Biochemist: The target is a DUF5629 domain-containing protein from Gammaproteobacteria, possibly just one domain of it: MTTQRYLLDELETADMLEIDGLHAWRFELNENLLDQADLAAEADQPFASEDWVLAVESLDGRTRREWRFSYNAVMEAEPQADGESWRLTTGEGAYQLRCLGAVSASGEDE

The starting binder is a nanobody, numbered sequentially along its chain: QVQLQESGGGLVQAGGSLRLSCAASGNIDRNDEMGWYRQAPGKEREFVAAISYRGTTSYADSVKGRFTISRDNAKNTVYLQMNSLKPEDTAVYYCASNGLDYWGQGTQVTVSS

Modelled complex:
Amino acid sequence: MTTQRYLLDELETADMLEIDGLHAWRFELNENLLDQADLAAEADQPFASEDWVLAVESLDGRTRREWRFSYNAVMEAEPQADGESWRLTTGEGAYQLRCLGAVSASGEDE
Amino acid sequence: QVQLQESGGGLVQAGGSLRLSCAASGNIDRNDEMGWYRQAPGKEREFVAAISYRGTTSYADSVKGRFTISRDNAKNTVYLQMNSLKPEDTAVYYCASNGLDYWGQGTQVTVSS
């Protein structure tokens, strides 16, 4: 049990996701990868992966947009000062994510 | 397999209010997110608001503070309360289900100056 906030924990309880201010109609977590990470944690082993753990889809006008983020990128995401958003950085750029309806470590939402 | 039926559109003067309804029927999943998009002539369809089954909401910046989305899960119906209407809100408003697989026929909202 840790007091550090992780984006992944909020993603697991979120009802909705926004990415760079765009409403995401769909997002998905890679449950097989998460199971591997859980097994490593139970064995006190480090876990890292460049395989995707989060896939996000949004509609921008007529265009469906899709992002995939690695386990490492998600685990390294930084909470922002507003207490609501996360900065996620990849080799291709930086993104701002908001998890709506999530239960945080502080327990603000049920 | 899901049918969506909008109602409540009409002509209203700027500063006025309208309430749109979207009734869903068919094979409805309780986890389906529902929402509203709108399209003005000559423009792309744009996001307006969405609501989850649990009542979590998201709004486009252009409507925040003026529009309120709500739902009645017992009736499988979503509502859009539109206050302080502007001519720029003139559009066909479409109800959509999660994943944008299902759309209603649209309801016209016209805001006169």

Structural biologist: All the structures and binding effects we discuss are computed, not measured.

Biochemist: The first mutant combines A50Y and I51V in CDR2. Binder A50 rests against target H23, and I51 grazes target M16. Is complex formation predicted to be favoured or disfavoured?

Structural biologist: Disfavoured. No reliable pose emerges, so there are no new contacts to read. Tyrosine may be too large for alanine's space, but I cannot separate the two substitutions.

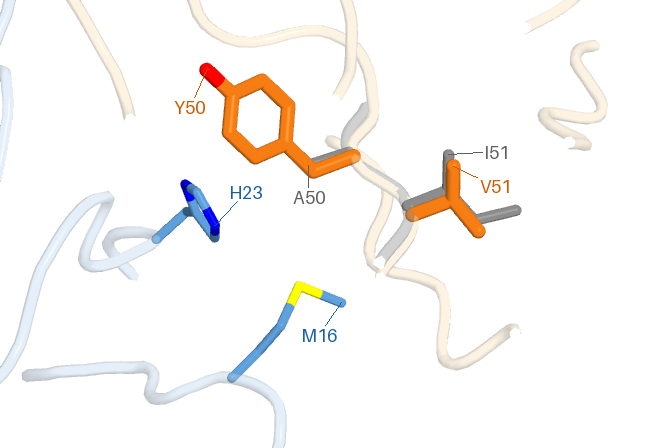
A50Y and I51V near target M16 and H23, with old side chains gray, new ones orange and target residues blue. Throughout, dashed lines are the polar contacts of just the one model drawn; the text follows the consensus of the predictions, so the two can differ.

Biochemist: In CDR1, E33 lies against target M16 and W25 and hydrogen-bonds to H23. With E33S, is predicted binding up, down or flat?

Structural biologist: Flat, so the parent stays. Serine only brushes M16, but binder D32 and D101 gain salt bridges to target R26, and binder F47 meets W25. Those gains may offset the loss.

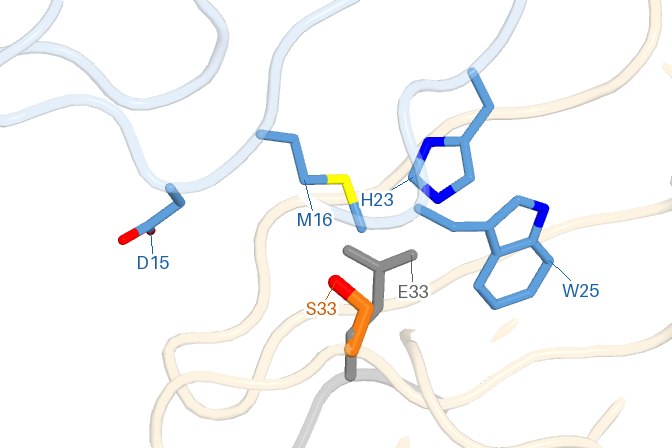
E33S with target D15, M16, H23 and W25.

Biochemist: Next come T56V in CDR2 and G99V in CDR3. T56 hydrogen-bonds to target D15 and touches D15, M16 and L100, while G99 skims target W25, R26 and R64. Does the pair reduce predicted affinity?

Structural biologist: No, affinity seems to increase, and this becomes the parent. V56 gives up the hydrogen bond and nestles against target D15, L100 and G101, while V99 makes no lasting contact. Binder R45 and R54 gain hydrogen bonds to the backbone of target G61 and G101, respectively, and binder A96 meets W25. A nonpolar side chain may suit the spot beside the target's leucine, though either substitution could be responsible.

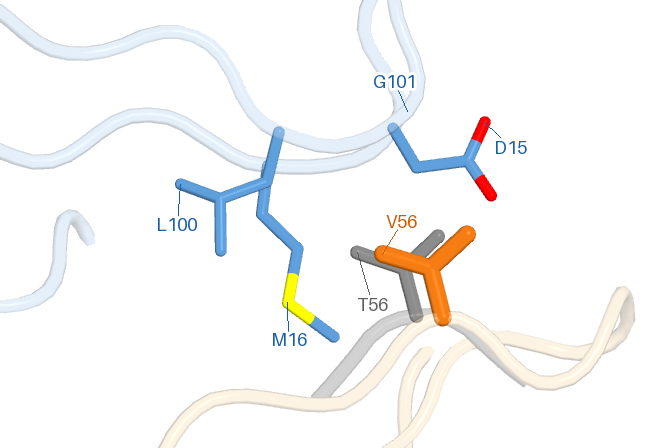
T56V with target D15, M16, L100 and G101.

Biochemist: Binder S52 sits against target D15 and hydrogen-bonds to it, and I51 grazes M16. A colleague expects I51F with S52D to bind more poorly than the parent. Do the predictions agree?

Structural biologist: Yes, predicted binding is far poorer, and no pose can be trusted. Aspartate would put a negative charge beside D15, a plausible source of repulsion, although the phenylalanine may also contribute.

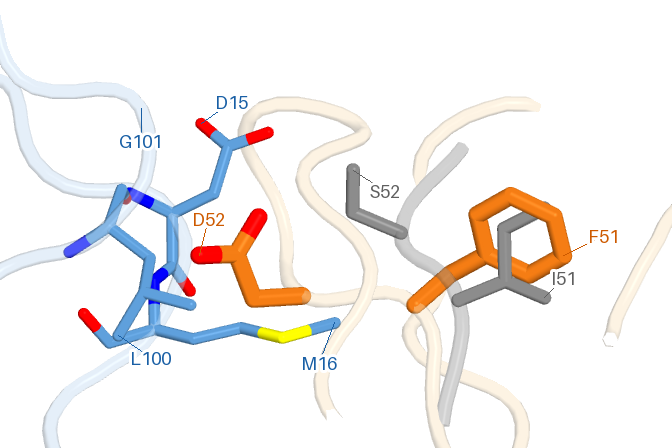
S52D and I51F laid onto the parent's pose, with target D15, M16, L100 and G101.

Biochemist: In CDR3, N98 leans on target W25 and hydrogen-bonds to its backbone. Is the predicted effect of N98D on affinity positive, negative or null?

Structural biologist: Negative. D98 has a backbone hydrogen bond to target R26, but the bond to W25 disappears, as does the one from binder D101 to W25. Asparagine's amide can donate a hydrogen bond and aspartate cannot, which may explain it.

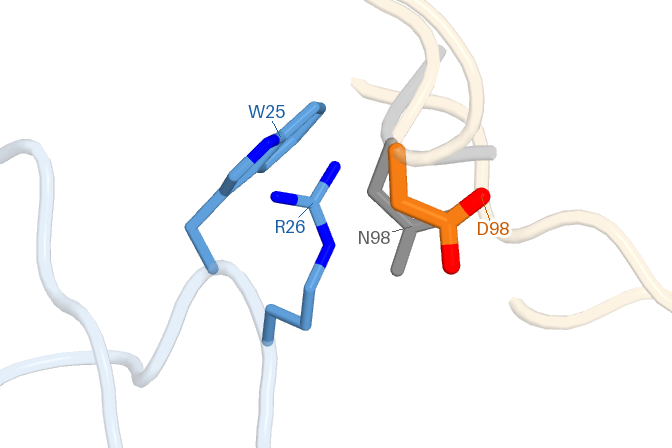
N98D with target W25 and R26.

Biochemist: In this parent, E33 touches target M16 and hydrogen-bonds to H23, while binder T57 just reaches M16. Do E33D and T57Y together favour or disfavour the modelled complex?

Structural biologist: They disfavour it. D33 keeps the H23 bond and touches M16, H23 and W25, while Y57 only skims target M16 and L100. These contacts do not explain the decline.

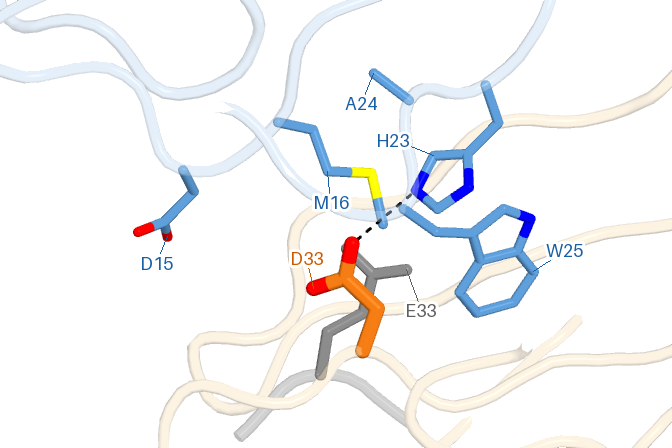
E33D with target D15, M16, H23, A24 and W25.

Biochemist: Now I51T accompanies N98D, changing both the light contact with target M16 and the side chain bonded to W25's backbone. Is predicted binding up, down or flat?

Structural biologist: Down. T51 has no persistent contact. D98 touches W25 and has a backbone bond to target R26, but both hydrogen bonds to W25 are again missing. Binder E44 and R45 also lose contacts with target R62 and G61. N98D is unfavourable alone, so I51T need not be to blame.

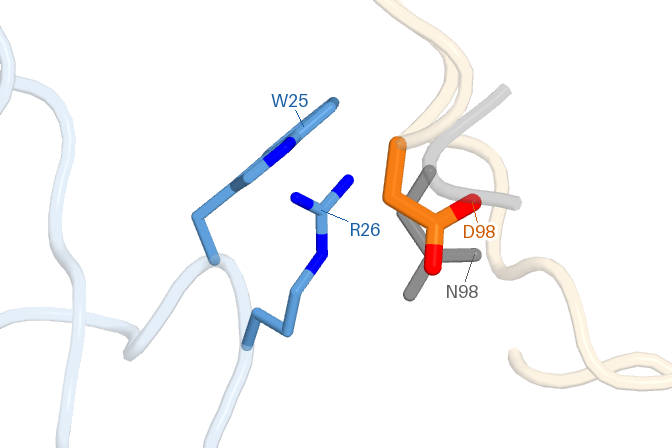
N98D, in the mutant that also carries I51T, with target W25 and R26.

Biochemist: N98I puts a hydrophobic side chain where asparagine touches and hydrogen-bonds to target W25. Does it reduce predicted affinity?

Structural biologist: Yes, affinity seems to decrease. Isoleucine still lies against W25 but loses the hydrogen bond, and the bonds from binder D101 to W25 and binder R45 to G61 go too. Taken with aspartate, this suggests that the position needs the amide's hydrogen bonding.

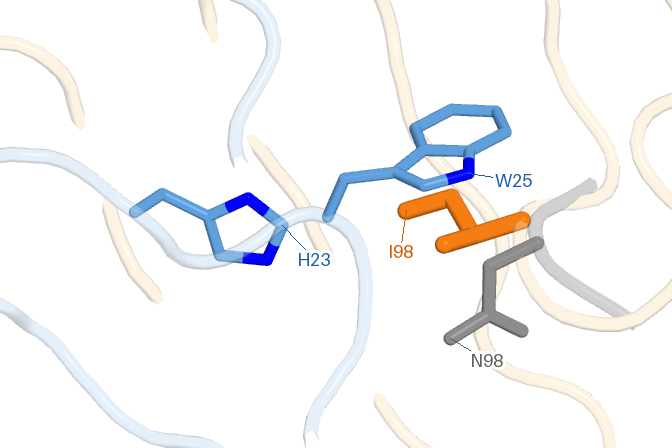
N98I with target H23 and W25.

Biochemist: Binder I51 and S97, the latter in CDR3, only brush target M16 and W25, respectively. Is my colleague right to expect poorer binding from I51F with S97W?

Structural biologist: Yes, it is predicted to be much poorer. F51 still only brushes M16, W97 finds no stable partner, and those same bonds from binder R45 and D101 vanish. The added bulk may distort the loops, though I cannot say which ring matters more.

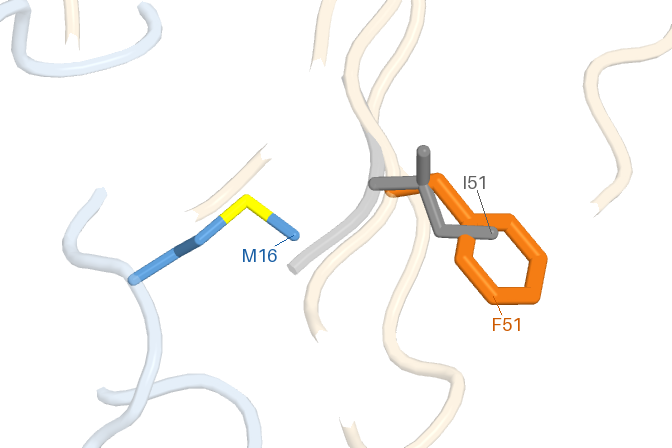
I51F with target M16.

Biochemist: Binder V56 sits against target D15, L100 and G101. Is the predicted effect of V56H positive, negative or null?

Structural biologist: Negative. Histidine hydrogen-bonds to D15 and still touches G101, but it leaves target L100, and binder D101 loses its bond to W25. Nonpolar contact seems more valuable here than another bond to D15, consistent with the earlier move away from threonine.

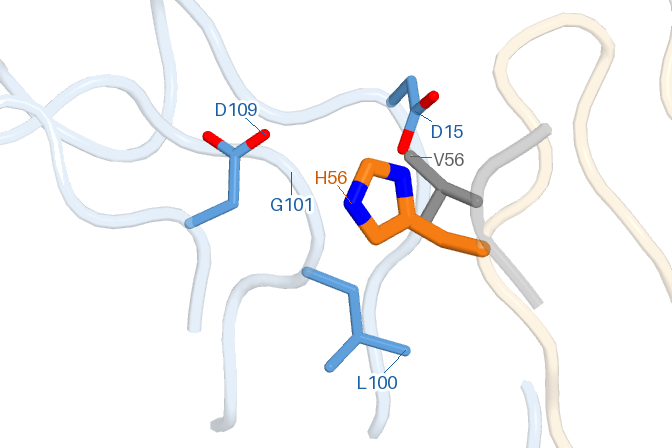
V56H with target D15, L100, G101 and D109.

Biochemist: In CDR2, S52 hydrogen-bonds to target D15, while R54 forms a salt bridge with D15 and bonds to the backbone of target G101. Is the modelled complex favoured or disfavoured by S52G with R54K?

Structural biologist: Strongly disfavoured. Glycine hardly reaches D15 or M16. Lysine touches D15, makes a backbone hydrogen bond with it and bonds to target T13's backbone, but the salt bridge and G101 bond are gone. Binder V56 also loses G101. Dismantling the network around D15 probably costs most, though the two substitutions are not separated.

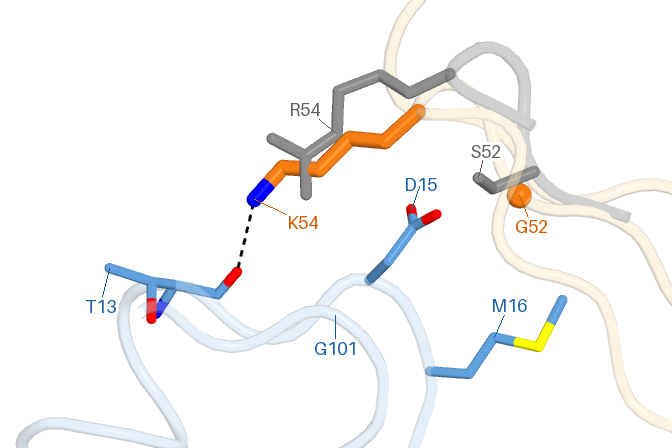
R54K and S52G with target T13, D15, M16 and G101.

Biochemist: The binder's own L100, in CDR3, has no consistent target contact in this parent. With L100G, is predicted binding up, down or flat?

Structural biologist: Up, and this becomes the parent. Glycine has no consistent contact either, so the interface offers no explanation. It might let the loop adopt a more comfortable backbone shape, but that is conjecture.

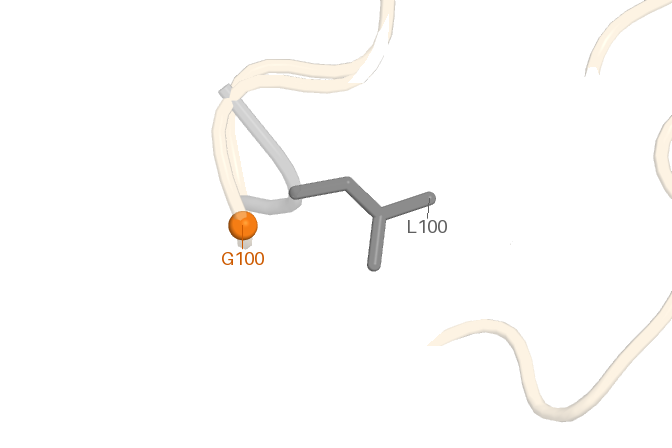
Binder L100G, with no target residue close enough to be drawn.

Biochemist: Next are E33N and S58D. Binder E33 touches target M16 and hydrogen-bonds to H23, while S58 in CDR2 skims target M16, E18, H23 and L100. Do they reduce predicted affinity?

Structural biologist: No, affinity seems to increase, and both carry forward. N33 stays against M16 and hydrogen-bonds to the backbone of target D15. D58 takes over bonding to H23 and presses against target E18 and L100, despite sharing E18's charge. The rearranged hydrogen bonds may outweigh that repulsion, but the credit belongs to the pair.

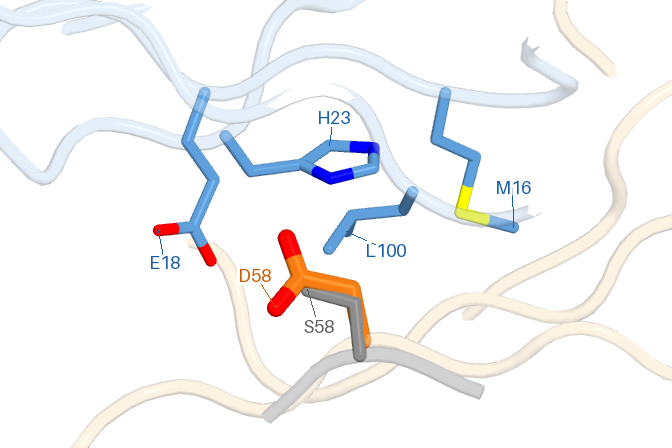
S58D with target M16, E18, H23 and L100.

Biochemist: Binder R54 now bonds to the backbone of target T13 and G101 and pairs with D15. Binder D101, in CDR3, hydrogen-bonds to target W25 and forms a salt bridge with R26. My colleague expects R54L with D101W to bind more poorly. Is that the prediction?

Structural biologist: Yes, by a large margin. Leucine scarcely reaches D15. Tryptophan lies against target W25, E57, L59 and R64, but binder N98 loses its backbone bond to R26 and binder W103 leaves W25. The new contacts apparently cannot replace two salt bridges and their accompanying hydrogen bonds.

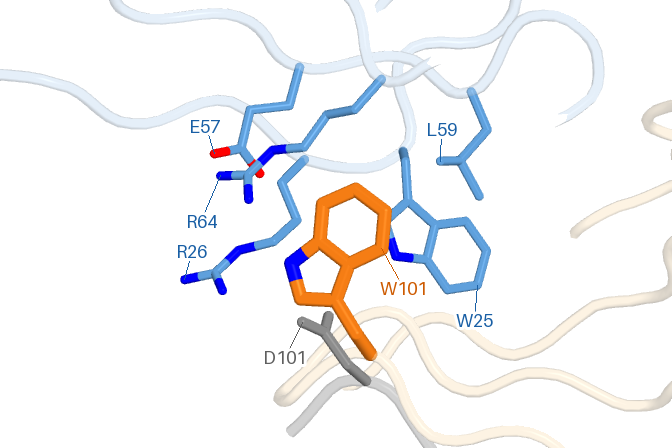
D101W, in the mutant that also carries R54L, with target W25, R26, E57, L59 and R64.

Biochemist: S52T adds a methyl group to the serine that touches and hydrogen-bonds to target D15. Is its predicted effect positive, negative or null?

Structural biologist: Strongly negative. Threonine keeps the bond and adds contact with M16, but the pose shifts. Binder V56 leaves target D15 and L100, and binder E44 leaves G61, although binder D58 gains a salt bridge to target R98. I infer that there is too little room for the branch.

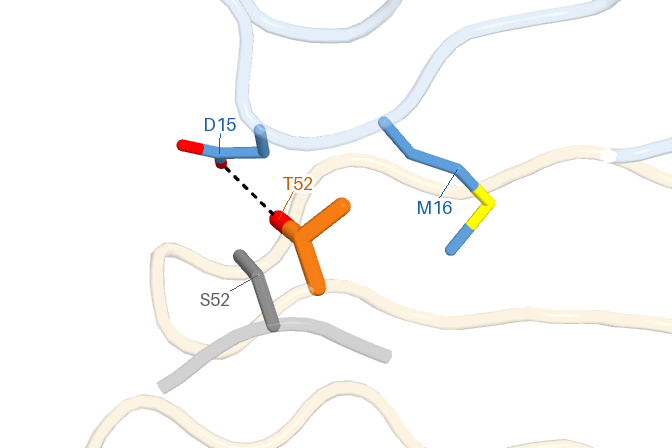
S52T with target D15 and M16.

Biochemist: V56I enlarges the binder side chain lying against target D15, L100 and G101. Is the modelled complex favoured or disfavoured?

Structural biologist: Neither, so the parent keeps valine. Isoleucine touches the same three residues, suggesting that either branched, nonpolar side chain suits the site.

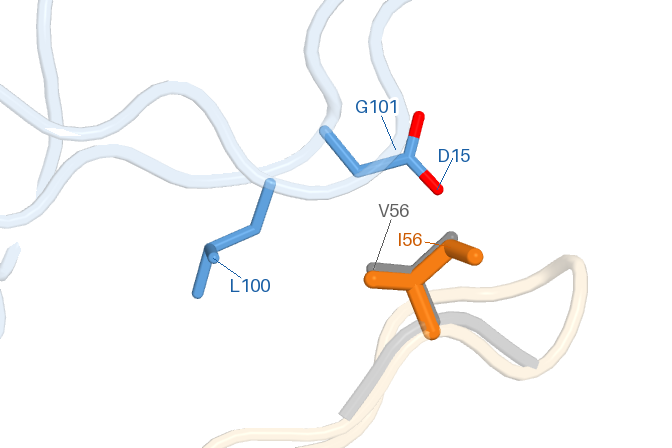
V56I with target D15, L100 and G101.

Biochemist: D101W on its own replaces the binder aspartate that bonds to target W25 and pairs with R26. Is predicted binding up, down or flat?

Structural biologist: Down. Tryptophan touches target W25, R26 and R64 but loses both polar interactions, which probably matter more. The drop is smaller than when R54L accompanies it, suggesting that losing the arginine has its own cost.

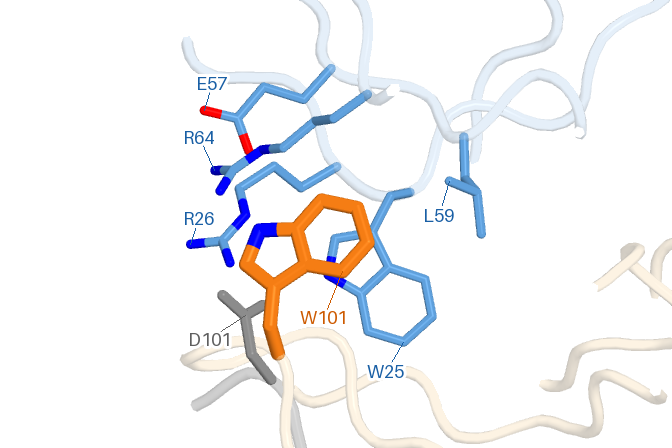
D101W with target W25, R26, E57, L59 and R64.

Biochemist: Which design comes out best, and what does this target want?

Structural biologist: The best carries E33N, T56V, S58D, G99V and L100G, and is predicted to bind far better than the start, with a confidently modelled interface: QVQLQESGGGLVQAGGSLRLSCAASGNIDRNDNMGWYRQAPGKEREFVAAISYRGVTDYADSVKGRFTISRDNAKNTVYLQMNSLKPEDTAVYYCASNVGDYWGQGTQVTVSS

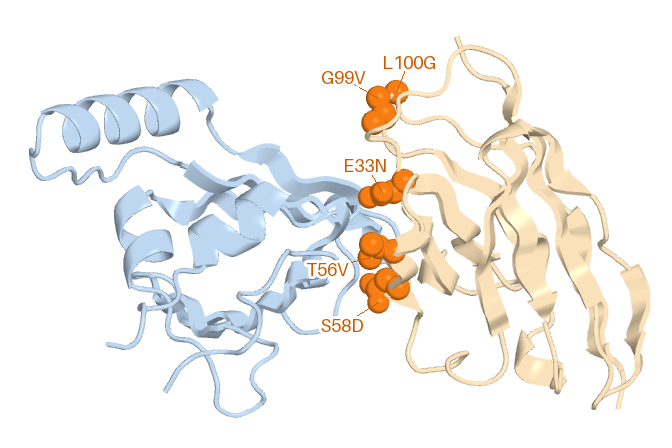
The final complex, with the target pale blue, the binder pale orange and side chains that differ from the start as orange spheres.

Structural biologist: Around target D15, the predictions favour a small serine at binder position 52, arginine at 54, and valine or isoleucine at 56, against target L100 and G101. Nearby, they favour binder N33 and D58 together, bonding to D15's backbone and H23.

Around target W25 and R26, they favour an amide at binder 98 and aspartate at 101. Binder Y37, A96 and W103 also cover W25, while binder F47 meets H23 and E44 pairs with target R62, though none of these five is varied. Glycine is preferred to leucine at binder 100, without an evident contact.

The predictions argue against even threonine at binder 52, histidine at 56, and trading the polar bonds at 54, 98 or 101 for hydrophobic contact. Aromatic residues at 50, 51, 57 and 97 also look risky, though that evidence comes only from double mutants.